# An antibody Fv against a glutaredoxin domain-containing protein

The target is a glutaredoxin domain-containing protein from Candidatus Marinimicrobia, possibly a single domain of it: MKHLEIYTAEWCAVCLALKKMLEHEKIPYTEIDVTKKDNYKEFLYEKTGYWGTPGIVLDDKPLRGGFPELARLIHQGYFREKKED

The starting binder is an antibody Fv: VH: EVQLVESGPALVKPTQTLTLTCSFSGFSLSTSLTIVSWIRQPPGKALEWLALILSVLGFEYITYSSSLKTRLTISKDTSKSQVVLTMTNMDPVDTATYYCARLIEGYYYDDDEKDLWGRGTLVTVSS VL: QPVLTQPPSASGTPGQRVTISCSGSSSIIRYNEISWYQQVPGTAPKLLIYGDDLRASGVPDRFSGSKSATSASLAISGLQSEDEADYYCAAYLYIGGMTLVFGGGTKLTVL

Modelled complex:
Amino acid sequence: MKHLEIYTAEWCAVCLALKKMLEHEKIPYTEIDVTKKDNYKEFLYEKTGYWGTPGIVLDDKPLRGGFPELARLIHQGYFREKKED
Amino acid sequence: EVQLVESGPALVKPTQTLTLTCSFSGFSLSTSLTIVSWIRQPPGKALEWLALILSVLGFEYITYSSSLKTRLTISKDTSKSQVVLTMTNMDPVDTATYYCARLIEGYYYDDDEKDLWGRGTLVTVSS
Amino acid sequence: QPVLTQPPSASGTPGQRVTISCSGSSSIIRYNEISWYQQVPGTAPKLLIYGDDLRASGVPDRFSGSKSATSASLAISGLQSEDEADYYCAAYLYIGGMTLVFGGGTKLTVL
Repeated sequence: MKHLEIYTAEWCAVCLALKKMLEHEKIPYTEIDVTKKDNYKEFLYEKTGYWGTPGIVLDDKPLRGGFPELARLIHQGYFREKKED
Repeated sequence: EVQLVESGPALVKPTQTLTLTCSFSGFSLSTSLTIVSWIRQPPGKALEWLALILSVLGFEYITYSSSLKTRLTISKDTSKSQVVLTMTNMDPVDTATYYCARLIEGYYYDDDEKDLWGRGTLVTVSS
Repeated sequence: QPVLTQPPSASGTPGQRVTISCSGSSSIIRYNEISWYQQVPGTAPKLLIYGDDLRASGVPDRFSGSKSATSASLAISGLQSEDEADYYCAAYLYIGGMTLVFGGGTKLTVL
């Protein structure tokens, strides 16, 4: 089972698109909202290696390449379950 | 080289529909996350955001300026690398330079990709 | 009332430090990132500052951004004649959907 965490803020247009895309693709995720976190930039850097939103952590590791890489993984079927026939 | 270029009529009569096209090269709407906005500026006045389209894979998200949303439509044509804005019922107060811009917030892109503006196109609505 | 309020003009002489303010409600300024754009007359805007205080690529370090609870500021130190331009603050805000809001702009004159 793949565990996806996303770090978001209300001002972040990319974050809104990310959530809508994940929900449309039925990919479960945990959201960590940083909108009201006073030190969010340092927090994001520690958690994701980036200073801004969206932050993406896949299977407990920061996703290099961020949202573009996540979109690529989704397109390639990374989150789809294989059926045994 | 990444570029955006606005095109459309320079002169429009009142009540007509304006159609503006933003043509771009050096990035793809089908494989990249992009946010393309239309922004206008009446002569000597402030910038005014009109609409955006956010695009990734086959997904899109669209928002409009609340005061103008009944008059605006934004769409993409991935095969032509274009974003199109339509604005209905044009009035002389809509005379402005219209810009398309690719404006992305976040730390996943090079800085020169975060802020990309076309040169603008002046649209005059006759009285 | 405008969501982001800027003074309509500012001025300084070469070598001086000038600040341009961008005011709004605490809920807007405190909880959203502020960007700053420079627009030389007859040209498209250019990003100077994003994320409240981060300089865009190629922007001299004499440009800096800062923010308090109700106001953001663009500071220009060592003012030069080519800094004469219009300056806009901006923010993405959630107002019934994601919107991009610009301040009213500040015309900077270098005397």

Residues are numbered sequentially along each chain, without an antibody numbering scheme. Every structure and outcome here is computed, and none is measured in an assay.

The target site includes a helical face running from Ala13 to Glu25, with Glu10 and Trp11 in the preceding loop. Another helix supplies Phe67, Pro68, Ala71 and His75, and loops add Tyr50 to Pro54, Gly65 and Gly66. The heavy chain covers the helices and these latter loops, while the light chain sits around Trp11. Each mutant is built from and compared with the reference, the best design so far.

## 1. Heavy Y108K

Heavy Tyr108, in CDR-H3, lies against target Tyr50, Pro54 and Gly66 and hydrogen-bonds to the Pro54 backbone. The mutant is predicted to bind much worse and has no reliable pose. A flexible, charged lysine is probably a poor substitute for a flat ring on this uncharged patch.

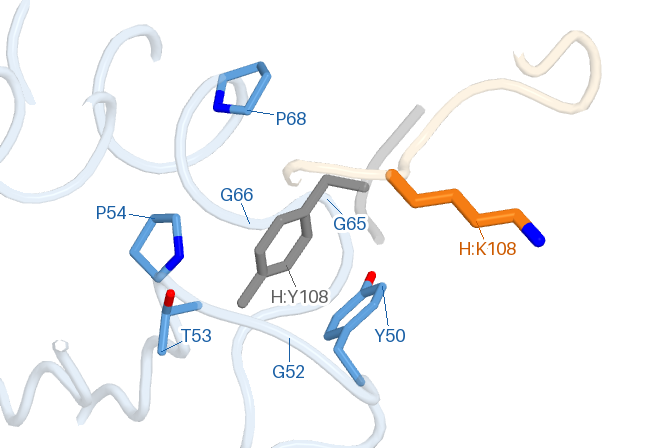
Heavy Y108K near target Tyr50, Pro54 and Gly66, with the old side chain gray, the new one orange and target residues blue. Dashes in these pictures mark polar contacts in a single prediction; some don't hold up in repeat predictions, and the text doesn't count them.

## 2. Heavy F59L + Y108F

Heavy Phe59, in CDR-H2, rests on target Ala17 and Lys20, and heavy Tyr108 bonds to the Pro54 backbone. Predicted binding is weaker. Leu59 touches target His24 instead, while Phe108 keeps the ring's packing and adds Pro68 but, having no hydroxyl, loses the hydrogen bond. Either change could be responsible.

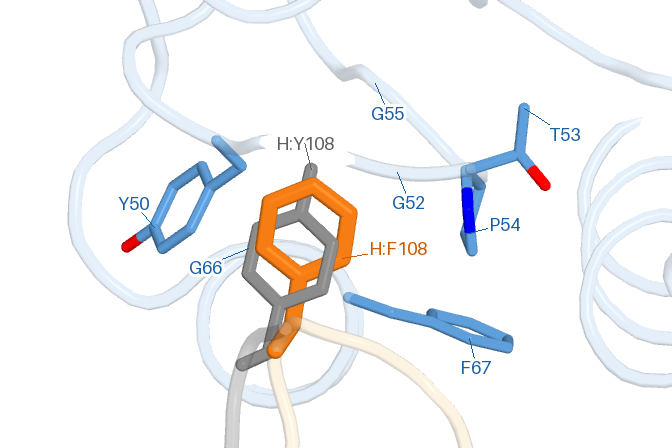
Heavy Y108F with target Tyr50, Pro54, Gly66 and Phe67.

## 3. Light N32Y + Y92W

Light Asn32, in CDR-L1, contacts target Trp11, which light Tyr92 in CDR-L3 only grazes. Computed binding goes down. Tyr32 still meets Trp11, but Trp92 finds no lasting partner. The pose shifts, and light Arg30 loses its salt bridge to target Asp38. The larger rings may disturb the fit around Trp11.

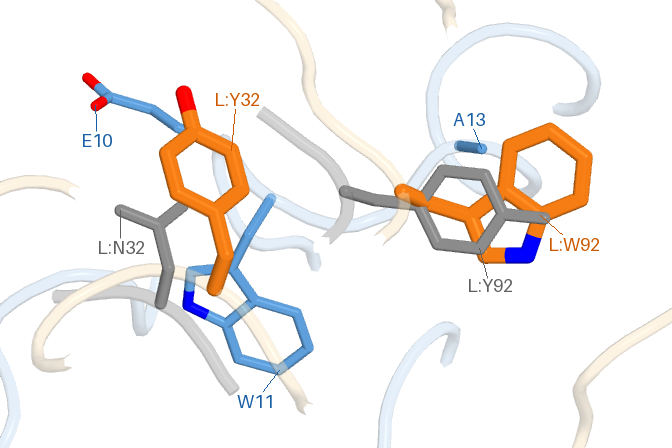
Light N32Y + Y92W beside target Glu10, Trp11 and Ala13.

## 4. Heavy L33E + Y109N

Heavy Leu33, in CDR-H1, covers target Val14 and Phe67, and heavy Tyr109 lies on Pro68. The modelled interaction gets far weaker, with no dependable pose. Both substitutions bring polar groups to a hydrophobic surface, which probably cannot repay the cost of stripping away their water.

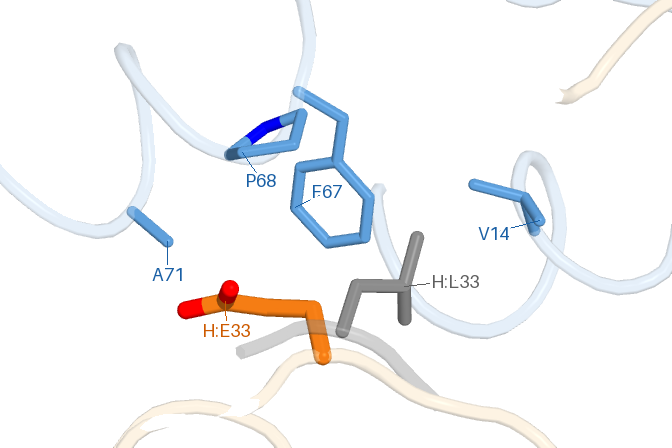
Heavy L33E, laid onto the earlier design's pose, with target Val14, Phe67, Pro68 and Ala71.

## 5. Heavy Y61W + Y108M

Heavy Tyr61, in CDR-H2, contacts target Leu16 and Lys20, while heavy Tyr108 holds the Pro54 loop. This pair is predicted to bind worse. The Fv adopts a different pose, with Trp61 on target Val14, Ala17, Met21 and Phe67, and Met108 just brushing Arg72. The new packing apparently does not make up for the original arrangement.

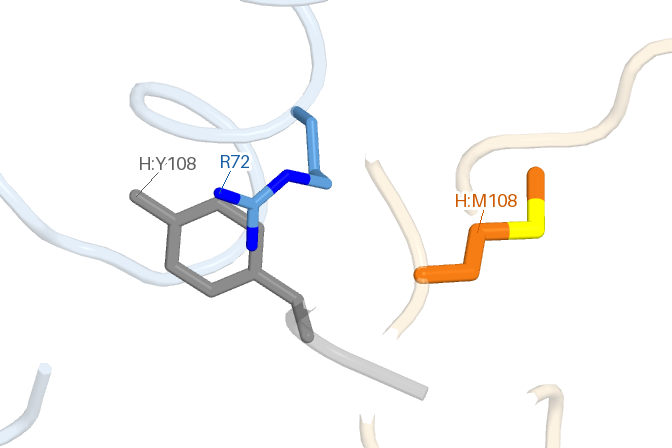
Heavy Y108M near target Arg72, with the old binder laid onto the new pose.

## 6. Light Y94S

Light Tyr94, in CDR-L3, leans on target Leu16. Predicted binding is stronger, and this mutant becomes the reference.

Ser94 hydrogen-bonds to the backbone of target Glu10 and Trp11 and touches Ala13 and Leu16. Its small size probably lets the hydroxyl approach backbone groups that the long tyrosine could not use. The pose also shifts: heavy Leu33 trades target Val14 for Pro68, and heavy Phe59 trades Ala17 for His24.

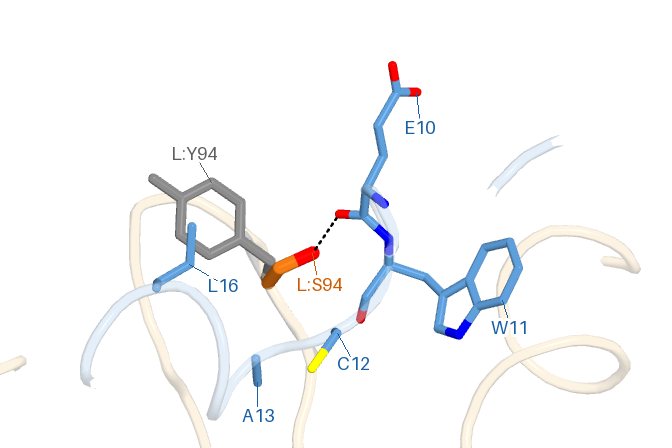
Light Y94S with target Glu10, Trp11, Ala13 and Leu16, the old binder laid onto the new pose.

## 7. Heavy F59V

Heavy Phe59 now spans target Lys20, Met21 and His24. Computed binding drops sharply. Val59 reaches only His24, and the pose moves. A short, branched side chain seems unable to cover the helix surface as the ring does.

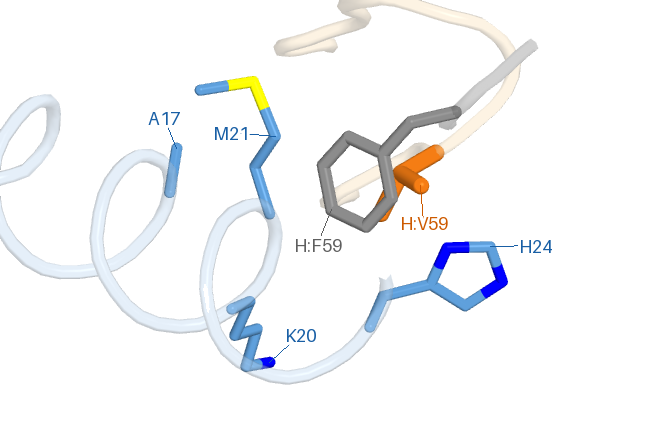
Heavy F59V facing target Ala17, Lys20, Met21 and His24.

## 8. Heavy S32D + light Y31K

Heavy Ser32, in CDR-H1, has no stable target contact. Light Tyr31, in CDR-L1, sits against target Trp11 and Tyr40, and its backbone hydrogen-bonds to Trp11. The modelled interaction gets weaker. Asp32 hardly reaches target Arg72, and Lys31 retains the Trp11 contacts but loses Tyr40. The missing aromatic packing is a plausible cause, though the aspartate may contribute.

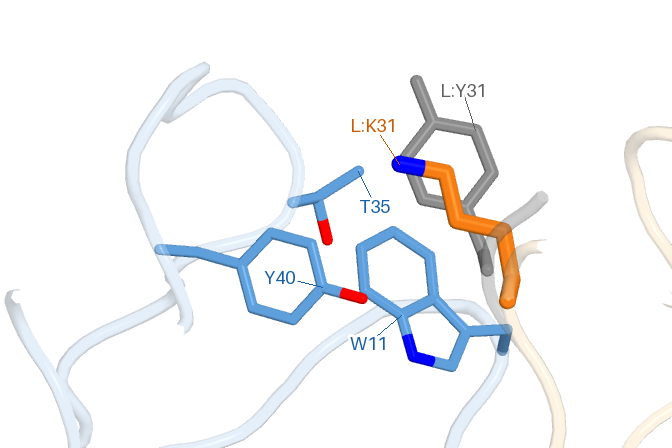
Light Y31K with target Trp11, Thr35 and Tyr40.

## 9. Heavy Y61W + light G97Y

Heavy Tyr61 rests on target Ala17 and Lys20, and light Gly97 in CDR-L3 skims Leu16. Predicted binding is much weaker, and no trustworthy pose emerges. Both substitutions add bulk beside the same helix, so crowding is possible, but there are no contacts to confirm it.

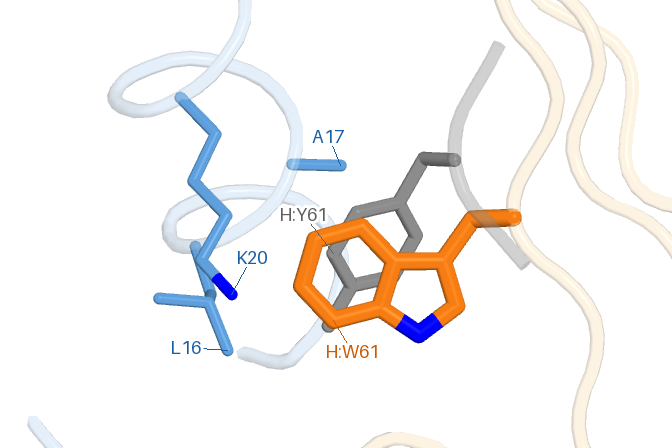
Heavy Y61W near target Leu16, Ala17 and Lys20.

## 10. Light Y31V + M98L

Light Tyr31 lies on target Trp11 and Tyr40, and light Met98 in CDR-L3 covers Ala13 and Val14. The mutant is predicted to bind worse. In a shifted pose, Val31 keeps only the backbone hydrogen bond to Trp11, and Leu98 exchanges Val14 for Leu16. Losing the ring at light 31 may again matter, as may replacing a flexible methionine with a branched side chain.

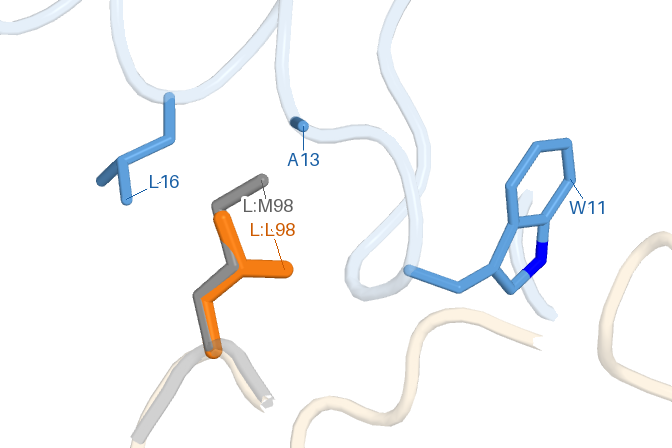
Light M98L with target Trp11, Ala13 and Leu16, the old binder laid onto the new pose.

## 11. Heavy L57G + E105F

Heavy Leu57, in CDR-H2, touches target His75, while heavy Glu105 in CDR-H3 has no consistent partner. Computed binding goes up, and both substitutions enter the reference.

Phe105 settles onto target Val14 and Phe67, and Gly57 keeps only a faint contact with His75. Heavy Leu54 also gains Phe67, and heavy Leu33 gains Ala71. Swapping an unengaged charge for a ring on a hydrophobic patch is the likely benefit, although glycine may help the loop adjust and neither change is tested alone.

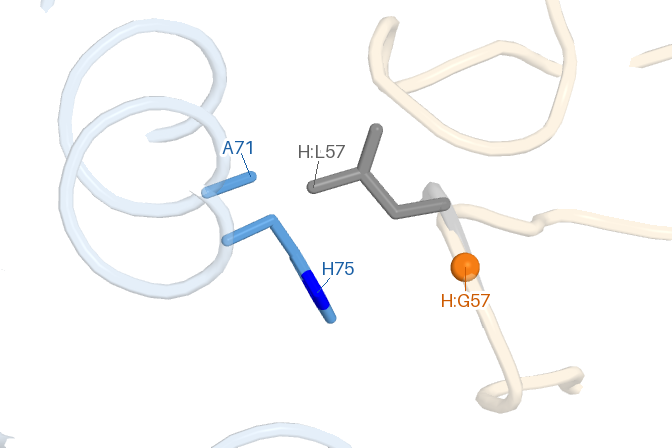
Heavy L57G beside target Ala71 and His75.

## 12. Heavy L54P + Y108F

Heavy Leu54, in CDR-H2, contacts target Ala17 and Phe67. Heavy Tyr108 touches target Tyr50, Pro54, Gly65, Gly66 and Pro68 and bonds to the Pro54 backbone. The modelled interaction gets much weaker, leaving no credible pose. Proline may distort CDR-H2, compounding the loss of the tyrosine hydroxyl.

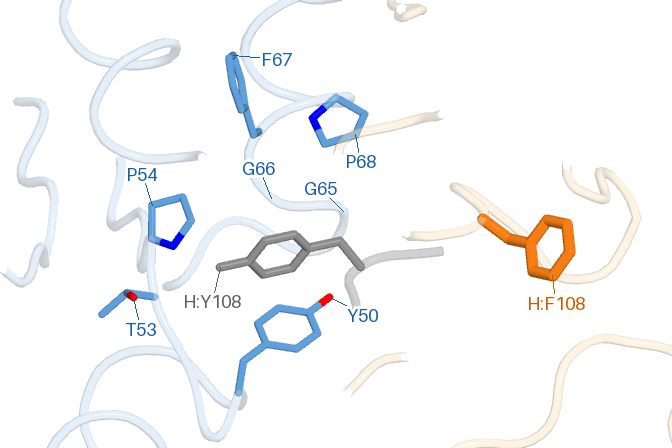
Heavy Y108F, laid onto the earlier design's pose, with target Tyr50, Pro54, Gly65, Gly66 and Pro68.

## 13. Heavy G58L + F59V

Heavy Gly58 grazes target His24, and heavy Phe59 covers Lys20, Met21 and His24. This mutant is predicted to bind far worse. Leu58 scarcely meets target His75, Val59 holds only Met21, and heavy Phe105 loses target Phe67. F59V alone caused a large predicted loss earlier, so it may be enough to explain this one.

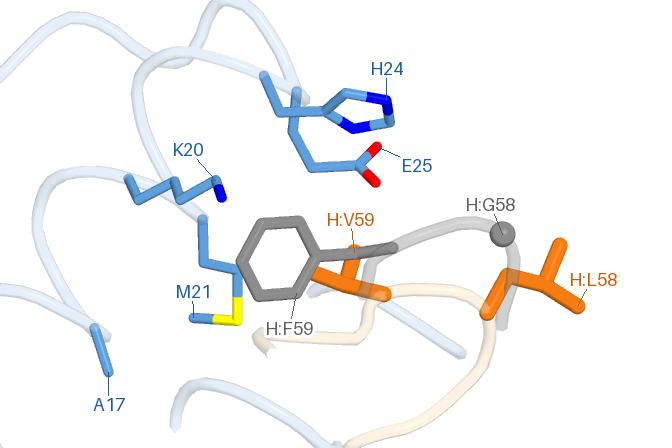
Heavy G58L + F59V along target Lys20, Met21, His24 and Glu25.

## 14. Heavy Y107H + light S94T

Heavy Tyr107, in CDR-H3, lies along target Tyr50, Trp51 and Gly52 and hydrogen-bonds to the backbone of Gly52 and Thr53. Light Ser94 bonds to the backbone of target Glu10 and Trp11. Computed binding falls steeply.

His107 only brushes Gly52 and Thr53, and Thr94 keeps the Glu10 bond but loses the one to Trp11. These seemingly conservative changes each remove hydrogen bonding, perhaps because histidine is too short and threonine's extra methyl alters the fit.

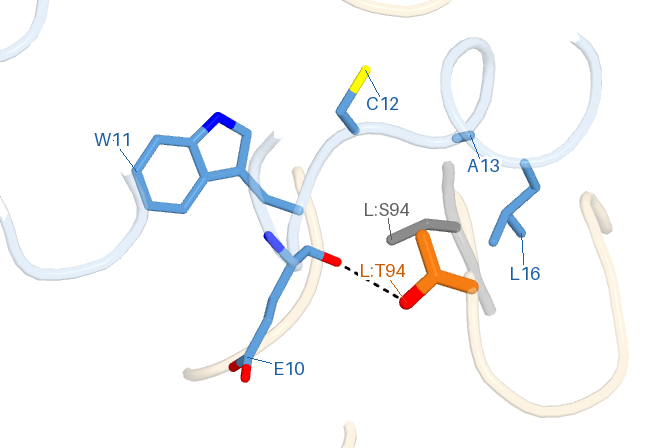
Light S94T with target Glu10, Trp11, Ala13 and Leu16.

## 15. Heavy G58D + E113V

Heavy Gly58 lies at the fringe of target His24, and heavy Glu113 in CDR-H3 makes no lasting target contact. The modelled interaction gets stronger, and the pair joins the reference. Val113 stays out of contact, while Asp58 sits near target Glu25, a like charge that would normally repel it. The contacts do not explain the gain.

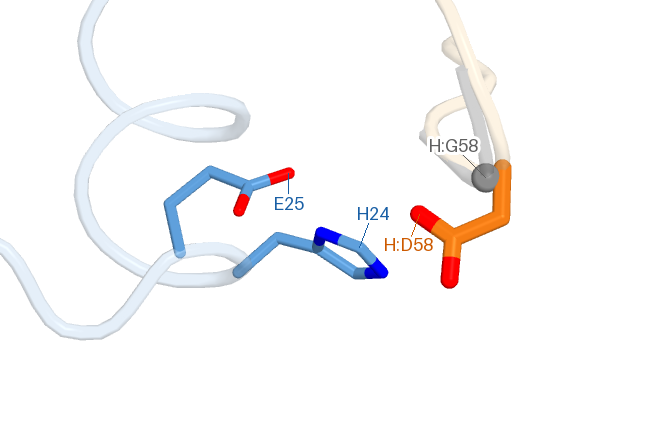
Heavy G58D near target His24 and Glu25.

## 16. Heavy S32G

Heavy Ser32 still has no steady partner on the target. Predicted binding is essentially unchanged, so the reference keeps serine. Gly32 is equally unengaged. Elsewhere, heavy Val56 gains target Met21 and Ala71 while heavy Tyr107 loses its bond to Gly52, among changes that may roughly cancel.

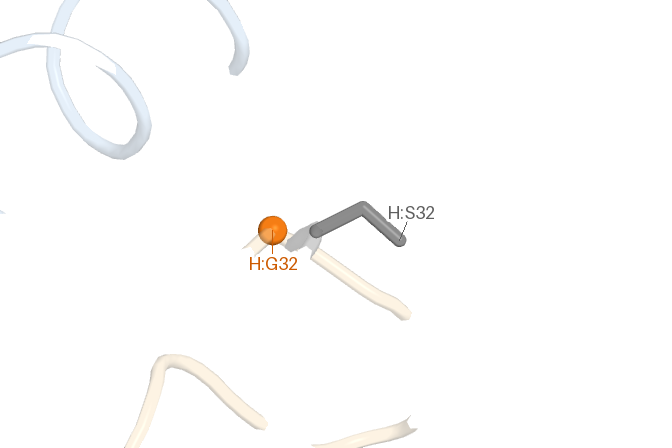
Heavy S32G, with no target residue near enough to draw.

## 17. Heavy Y107F + light Y31K

Heavy Tyr107 contacts target Tyr50 and Gly52 and bonds to the Gly52 backbone, while light Tyr31 rests on Trp11 and Tyr40. Predicted binding is weaker. Phe107 preserves the packing without the hydrogen bond. Lys31 trades its packing for a salt bridge to target Glu10, and light Ser94 loses its bond to Trp11. The new salt bridge apparently cannot offset these losses.

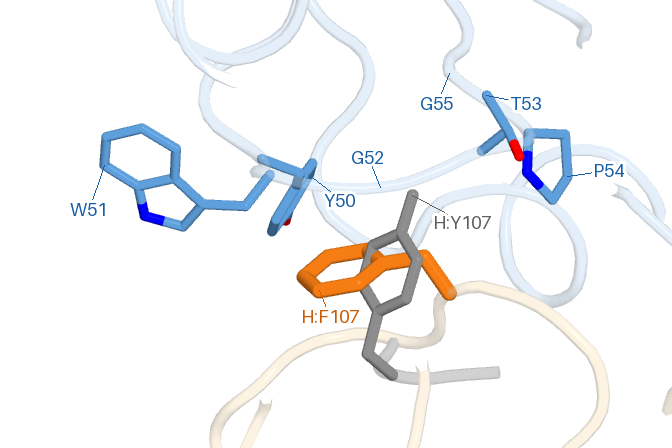
Heavy Y107F with target Tyr50, Trp51, Gly52 and Thr53.

## What the target wants from a binder

The best design overall is mutant 15, carrying light Y94S and heavy L57G + G58D + E105F + E113V. It has a confidently modelled interface and is predicted to bind far better than the start.

Its sequence is: VH: EVQLVESGPALVKPTQTLTLTCSFSGFSLSTSLTIVSWIRQPPGKALEWLALILSVGDFEYITYSSSLKTRLTISKDTSKSQVVLTMTNMDPVDTATYYCARLIFGYYYDDDVKDLWGRGTLVTVSS VL: QPVLTQPPSASGTPGQRVTISCSGSSSIIRYNEISWYQQVPGTAPKLLIYGDDLRASGVPDRFSGSKSATSASLAISGLQSEDEADYYCAAYLSIGGMTLVFGGGTKLTVL

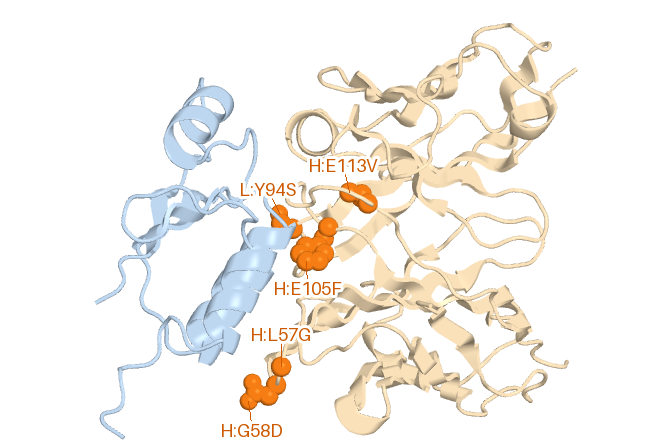
The whole final complex, with the target pale blue, the binder pale orange and side chains that differ from the start as orange spheres.

The predictions favor hydrophobic cover over target Val14, Ala17, Phe67, Pro68 and Ala71, supplied by heavy Leu33, Leu54 and Phe105, with light Met98 on Ala13 and Val14. They favor a ring at heavy 59 across target Lys20, Met21 and His24, with heavy Tyr61 alongside, and another at light 31 against Trp11 and Tyr40.

On the target's loops, they favor hydroxyls that reach the backbone: a small serine at light 94 for Glu10 and Trp11, and tyrosines at heavy 107 and 108 for Gly52 and Pro54.

The clearest things to avoid, by these predictions, are lysine at heavy 108, valine at heavy 59 and a return to tyrosine at light 94. Evidence from paired substitutions argues more tentatively against polar groups on the hydrophobic patch, proline at heavy 54, removing the tyrosine hydroxyls, and extra bulk at heavy 61 or light 32, 92 and 97.